The target was acylphosphatase from Sphingomonadales.

Target sequence: MSKSSNPPTTFERCERLTVRGRVQGVGYRAWTVRAAKEAGVSGWVRNMEDGTVQALLCGTAHAVEALAERMRAGPPAAGVSGLDRAATDELCVAGFEQRPTASR

Starting nanobody, numbered sequentially along the chain: QVQLVESGGGLVQPGGSLRLSCAASGSDFIILIMGWYRQAPGEQRESVASMTRSGETDYADSVKGRFTISRDNAKNTVALQMNSLKPEDTAVYYCHAYVRLRGRYALYWGQGTQVTVSS

Predicted structure:
């Protein structure tokens, strides 16, 4: 059996996002997981103990930008008051997951 | 492109030790993070240990105090010293490298090396 080389997972852009406002308890993370999968974006999303939501978005520049813009609105119940974006060298693996709540 | 070659797996008794090694080869890349994931049959692949370019380490809770990741930047090699091995450490261990290459991020995986802990 030939083992095809495993092509690497590649990302043109990786960004860390911090989302502020009424963003916990409103379905934001589950919504984000669905939106990321639709956009072909890899990474994760989690609540923070300070009330914010953090995410890692990795993908093409177009997909990351499009998802970030959708996240400014969020699901219907959310009230996003701010969204910060920063480039990151942080490890990103294929797929998009919800992670446990974190303190920092 | 980048190729990763693991070595050092094998069969060991509970309480024993193994040392895994992984060498990255290729051109035109900068290694940002190297480390290991593992996968037991029927399980999801899970992170074991990783090390950033600056030397920061991260370990799964299940291996802290027993496994130690180290590296040789001159040779693009990372090693995992696995002590006090338990049957639940049985898995295929995959080396990974997260690199900067031609303005992109790329995650490469090795082919895996089997570690079996059994009497």
């Amino acid at each position: 059996m030939s083992k095809s080389s495993n092509p690497p997972t590649t990302f043109e852009r990786c960004e860390r996002l911090t989302v502020r406002g009424r963003v916990q308890g409103v379905g934001y993370r589950a919504w984000t997981v669905r939106a990321a999968k639709e956009a072909g974006v890899s990474g994760w999303v989690r609540n923070m103990e300070d009330g914010t939501v953090q995410a890692l978005l990795c993908g093409t520049a177009h997909a990351v930008e499009a998802l970030a813009e959708r996240m400014r609105a969020g699901p219907p119940a959310a009230g996003v008051s701010g969204l910060d974006r920063a480039a990151t060298d942080e490890l990103c693996v294929a797929g998009f997951e919800q992670r446990p709540t974190a303190s920092r | 492109q980048v190729q990763l070659v693991e070595s050092g797996g094998g069969l060991v008794q509970p309480g024993g030790s193994l040392r895994l090694s992984c060498a990255a080869s290729g051109s035109d890349f900068i290694i940002l993070i190297m480390g290991w994931y593992r996968q037991a049959p029927g399980e999801q692949r899970e992170s074991v240990a990783s090390m950033t370019r600056s030397g920061e380490t991260d370990y799964a809770d299940s291996v802290k105090g027993r496994f130690t990741i180290s590296r040789d930047n001159a040779k693009n090699t990372v090693a995992l010293q696995m002590n006090s091995l338990k049957p639940e450490d049985t898995a295929v261990y995959y080396c990974h490298a997260y690199v900067r290459l031609r303005g992109r991020y790329a995650l490469y995986w090795g082919q895996g090396t089997q570690v079996t802990v059994s009497s």

Every structure and outcome here is a computed prediction, and none rests on a binding measurement.

## Step 1: G103K+Y108W

Changing two CDR3 residues together, G103K+Y108W, gave a design that ranked far worse than the starting nanobody, which remained the reference. Gly103 had only grazed the target's Glu12, while Tyr108 had rested against the target's Pro8. The variant could not be placed reliably on the target. Lysine may have restricted a loop that needed glycine's flexibility, or tryptophan may have been too bulky beside the proline, but the two effects could not be separated.

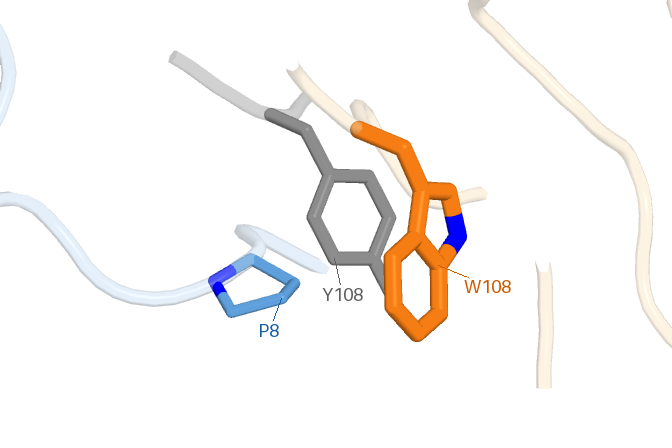
The Y108W change beside target Pro8, with the old side chain in gray, the new one in orange and the target in blue. Throughout, dashed lines are the polar contacts of just the one model drawn; the text goes by what most predictions agree on, which may be fewer bonds.

## Step 2: I33M

With I33M in CDR1, the nanobody was expected to be a much weaker binder. Ile33 had packed against Leu91 in a target loop, and with methionine no dependable binding mode emerged. Methionine is also hydrophobic, so greasiness alone was evidently not enough here; its longer, more flexible chain may have fitted poorly.

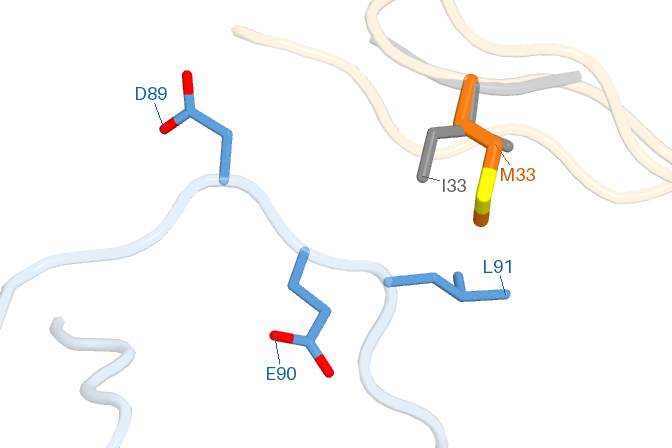
I33M near target Asp89, Glu90 and Leu91, with the variant laid onto the earlier design's pose.

## Step 3: I33N

I33N, at the same position, ranked far worse than the reference. It put a small polar amide where isoleucine had met the target's Leu91, and the resulting complex was too uncertain to interpret. That left no new contacts to show why asparagine fared badly in this sequence.

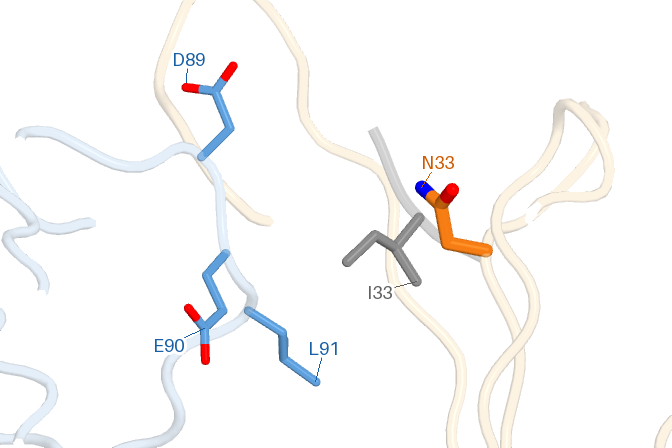
I33N with target Asp89, Glu90 and Leu91.

## Step 4: Y105E

The CDR3 change Y105E was expected to make a far weaker binder. Tyr105 had paired backbone to backbone with Phe11 in a target strand and packed against Phe11, Cys14 and Asp89. It had also hydrogen-bonded to Asp89 and to the backbone of Thr88. The glutamate variant had no trustworthy pose, plausibly because it removed the ring and brought a negative charge toward the target's Asp89.

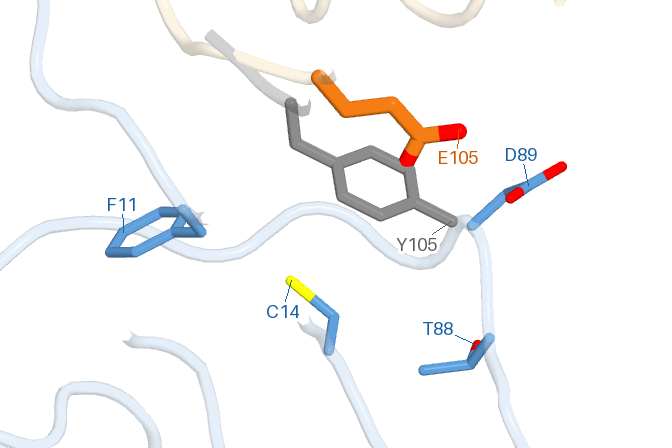
Y105E among target Phe11, Cys14, Thr88 and Asp89, with the variant overlaid on the earlier design's pose.

## Step 5: Y98T

A far worse ranking followed Y98T, also in CDR3. Tyr98 had lain against the target's Phe11, Glu90 and Leu91, linking the strand to the neighboring loop. With threonine, the prediction did not settle on a credible complex. So short a side chain probably could not cover the surface that the aromatic ring had spanned.

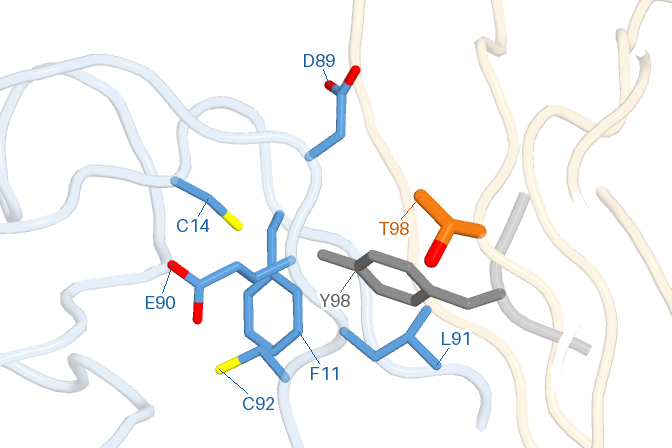
Y98T with target Phe11, Glu90, Leu91 and their neighbors.

## Step 6: L32I

L32I in CDR1 ranked about level with the reference and was not kept. Leu32 had packed against the target's Asp89, whereas isoleucine only brushed it. Loosening this contact at no clear cost suggested that the exact fit here mattered little.

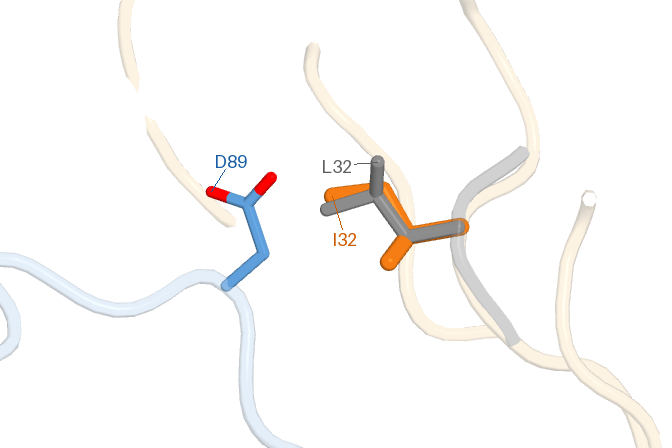
L32I beside target Asp89.

## Step 7: R104I

The CDR3 variant R104I was expected to be a stronger binder and became the reference. Arg104 had made only glancing contact with the target's Thr10, Phe11 and Glu12, while isoleucine packed against Thr10 and Glu12. Arginine might seem the natural partner for a glutamate, but it had formed no steady salt bridge. A compact, beta-branched side chain probably sat better on the strand's surface, and may have favored an extended backbone next to the nanobody's Tyr105.

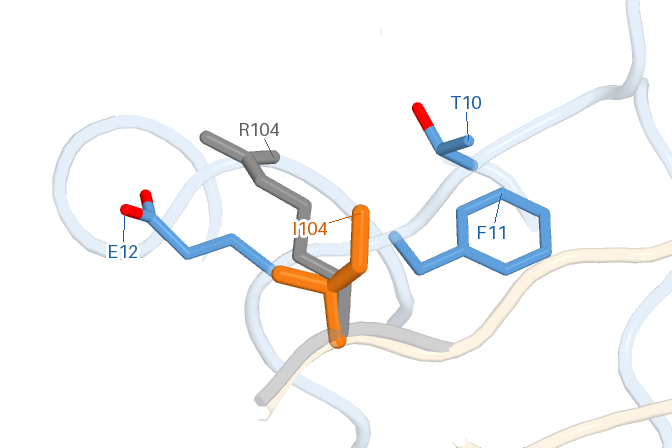
R104I against target Thr10, Phe11 and Glu12.

## Step 8: I33N

Tried on the design carrying R104I, I33N ranked far worse. In this reference, Ile33 had touched the target's Glu90 as well as Leu91. The asparagine variant again lacked a reliable placement, so the gain in CDR3 had not been enough to accommodate it.

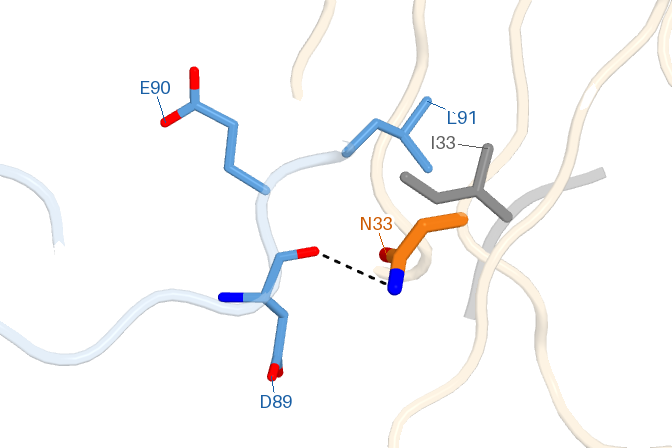
I33N in the Ile104 background, near target Asp89, Glu90 and Leu91.

## Step 9: L107F

L107F in CDR3 produced what was expected to be a much weaker binder. Leu107 had made a backbone hydrogen bond to the backbone of the target's Thr9, and its side chain had nestled against Leu91 and Val93. No convincing complex was found with phenylalanine. The rigid ring may have been too large for this small hydrophobic patch.

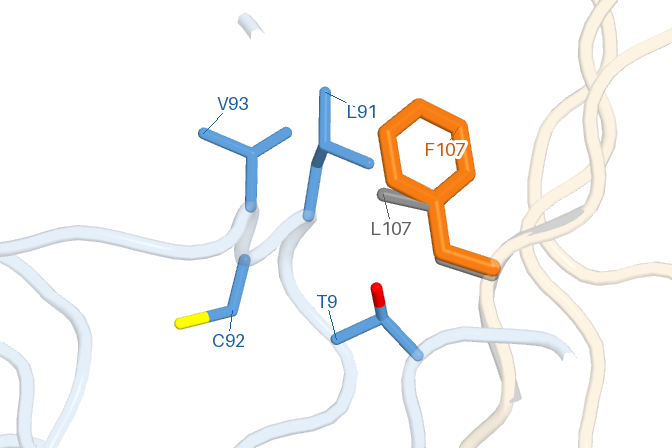
L107F with target Thr9, Leu91, Cys92 and Val93.

## Step 10: L107I

The isomeric swap L107I ranked far worse than the reference. Leucine's pairing with the target's Thr9 and its packing on Leu91 and Val93 gave way to an uncertain pose. Since size and hydrophobicity were essentially unchanged, shape was the likely cause: isoleucine branches closer to the backbone and places its bulk differently.

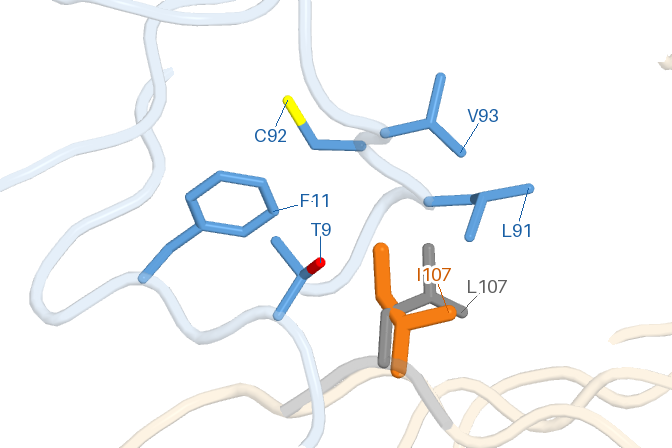
L107I amid target Thr9, Phe11, Leu91, Cys92 and Val93.

## Step 11: I31V

Trimming a CDR1 side chain with I31V gave a design that ranked better, and it became the reference, with R104I retained. Neither isoleucine nor valine was in steady contact with the target, so contacts did not explain the gain. An indirect effect on how CDR1 presented residues 32 and 33 was possible.

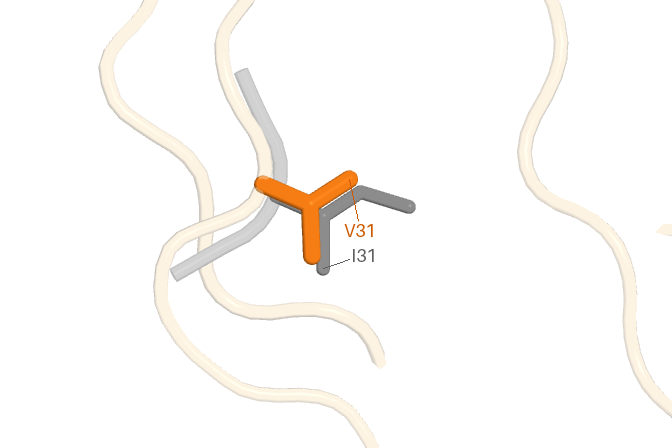
I31V, with no target residue close enough to be drawn.

## Step 12: D28T

D28T, earlier in CDR1, was expected to yield a weaker binder and was set aside. It removed a negative charge from the nanobody, but neither the old nor the new residue touched the target consistently. The interface offered no direct explanation.

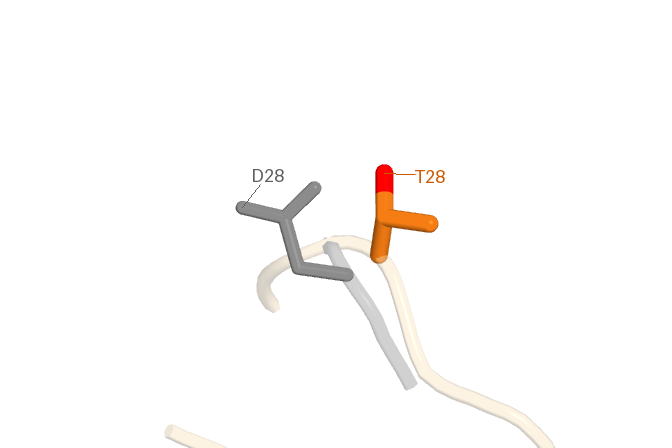
D28T, with the old binder laid onto the new pose and no target residue near enough to show.

## Step 13: Y105T

With Y105T, the design ranked far worse. The tyrosine had still held its hydrogen bonds and packing around the target's Phe11, Cys14, Thr88 and Asp89, and the threonine variant could not be positioned with confidence. Threonine offers a hydroxyl and suits strands, but presumably lacked the reach and flat surface needed to engage both the strand and the loop.

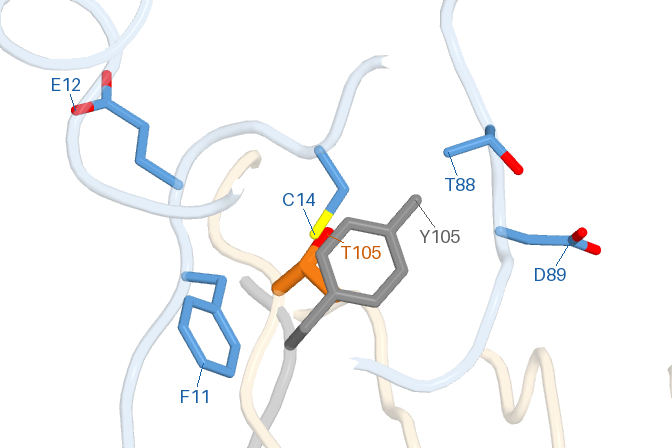
Y105T with target Phe11, Glu12, Cys14, Thr88 and Asp89.

## Step 14: D28T+I33N

Combined, the CDR1 changes D28T+I33N were expected to give a stronger binder, and both were carried into the new reference. Thr28, like Asp28, had no steady target contact, and Asn33 packed against the target's Leu91 as isoleucine had.

Each change had lost when made alone, and the contacts did not explain the reversal. The two may have jointly favored a different CDR1 conformation. However, I33N alone had been tried only before I31V was adopted, so the nanobody's Val31 may also have mattered. Position 33 evidently did not require a hydrophobic residue in every setting.

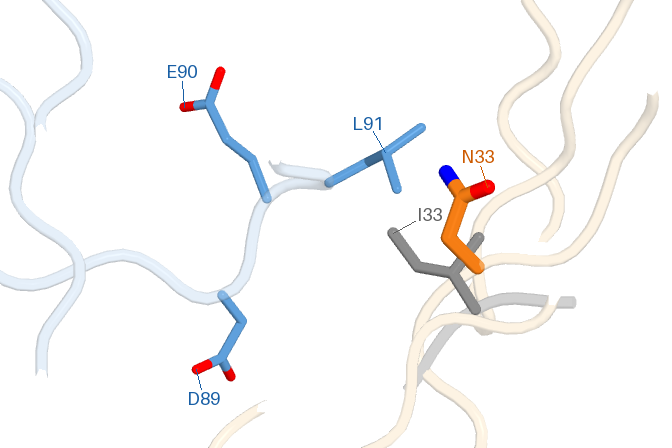
The I33N change of the pair, beside target Asp89, Glu90 and Leu91.

## Step 15: L107M

L107M ranked worse than the new reference. Methionine preserved the backbone hydrogen bond with the target's Thr9, but packed against Leu91, whereas leucine in this reference had packed against Val93. The flexible chain seemed able to fit the site without matching leucine's branched shape.

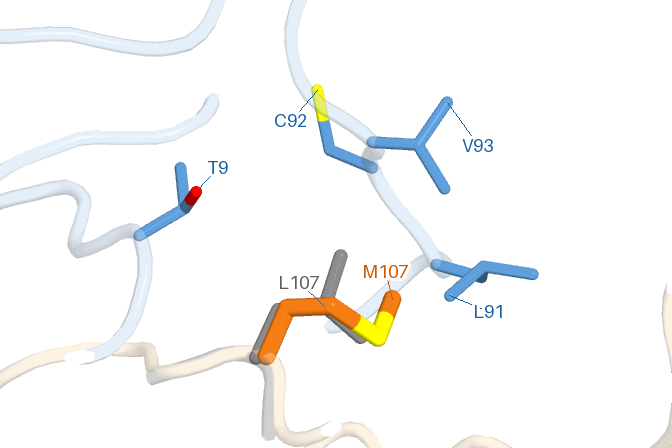
L107M near target Thr9, Leu91, Cys92 and Val93.

## Step 16: L107Y

A far weaker binder was expected from L107Y. Tyrosine kept both the backbone bond to the target's Thr9 and the packing on Val93, but the nanobody's adjacent Ala106 lost its contact with the target's Pro8. The large ring may have nudged this stretch of CDR3 out of position, in keeping with the poor result for phenylalanine.

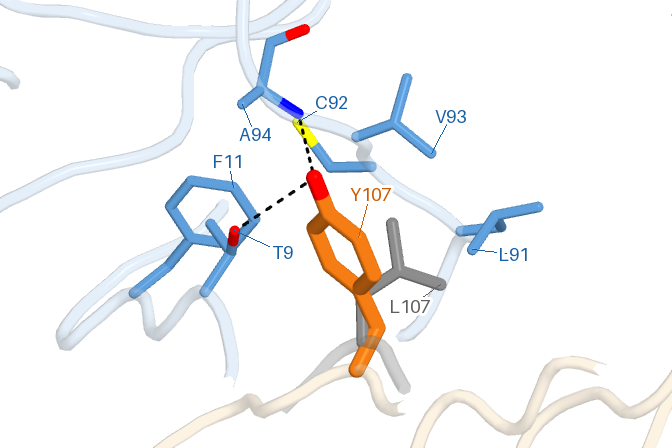
L107Y with target Thr9, Phe11, Leu91, Val93 and nearby residues.

## Step 17: Y105V

Y105V ranked far worse, leaving the reference unchanged. In place of tyrosine's network with the target's Phe11, Cys14, Thr88 and Asp89, there was no well-defined complex. Valine is hydrophobic but short, and its side chain cannot hydrogen-bond. With charged, polar and nonpolar replacements all losing, the site appeared to depend on tyrosine's ring, its hydroxyl, or both.

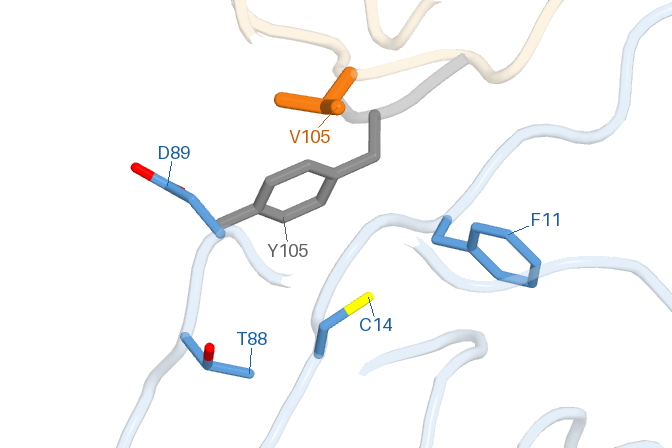
Y105V among target Phe11, Cys14, Thr88 and Asp89.

## The best design

The best design came from step 14 and carried D28T+I31V+I33N+R104I. It ranked far better than the starting nanobody, and its interface was predicted with confidence.

Final sequence: QVQLVESGGGLVQPGGSLRLSCAASGSTFIVLNMGWYRQAPGEQRESVASMTRSGETDYADSVKGRFTISRDNAKNTVALQMNSLKPEDTAVYYCHAYVRLRGIYALYWGQGTQVTVSS

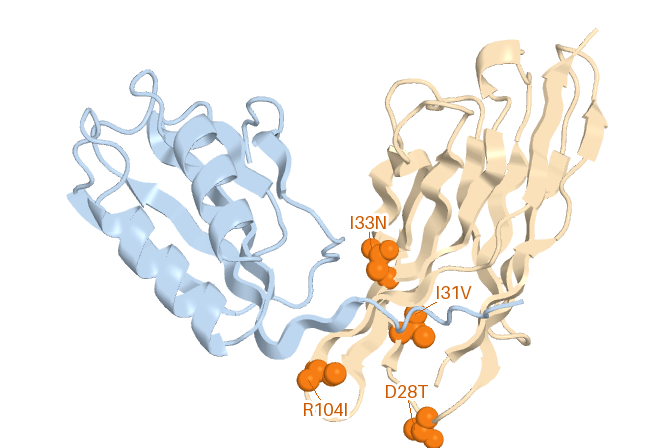
The final complex, with the target in pale blue, the nanobody in pale orange and the side chains that differ from the start as orange spheres.

## What the target favored

The predictions favored a CDR3 running along the target strand, with backbone hydrogen bonds from Tyr105 to target Phe11 and from Leu107 to target Thr9. Tyrosines at nanobody positions 98 and 105 bridged that strand and the target loop from Thr88 to Leu91, and every smaller replacement tried was heavily penalized. Position 107 favored leucine against target Val93, over aromatic rings, isoleucine or methionine. At position 104, compact isoleucine on target Thr10 was preferred to arginine. The nanobody's Ala106 and Tyr108 covered target Pro8 and its His96 touched target Leu91, though none of these was varied alone.

In CDR1, position 32 accepted leucine or isoleucine beside target Asp89. Position 33, against target Leu91, disfavored methionine in the starting sequence and did well as asparagine only alongside Thr28 and Val31. The predictions therefore favored keeping those CDR1 residues as a set, and avoiding small side chains at 98 and 105, bulk at 107, and the G103K+Y108W pair.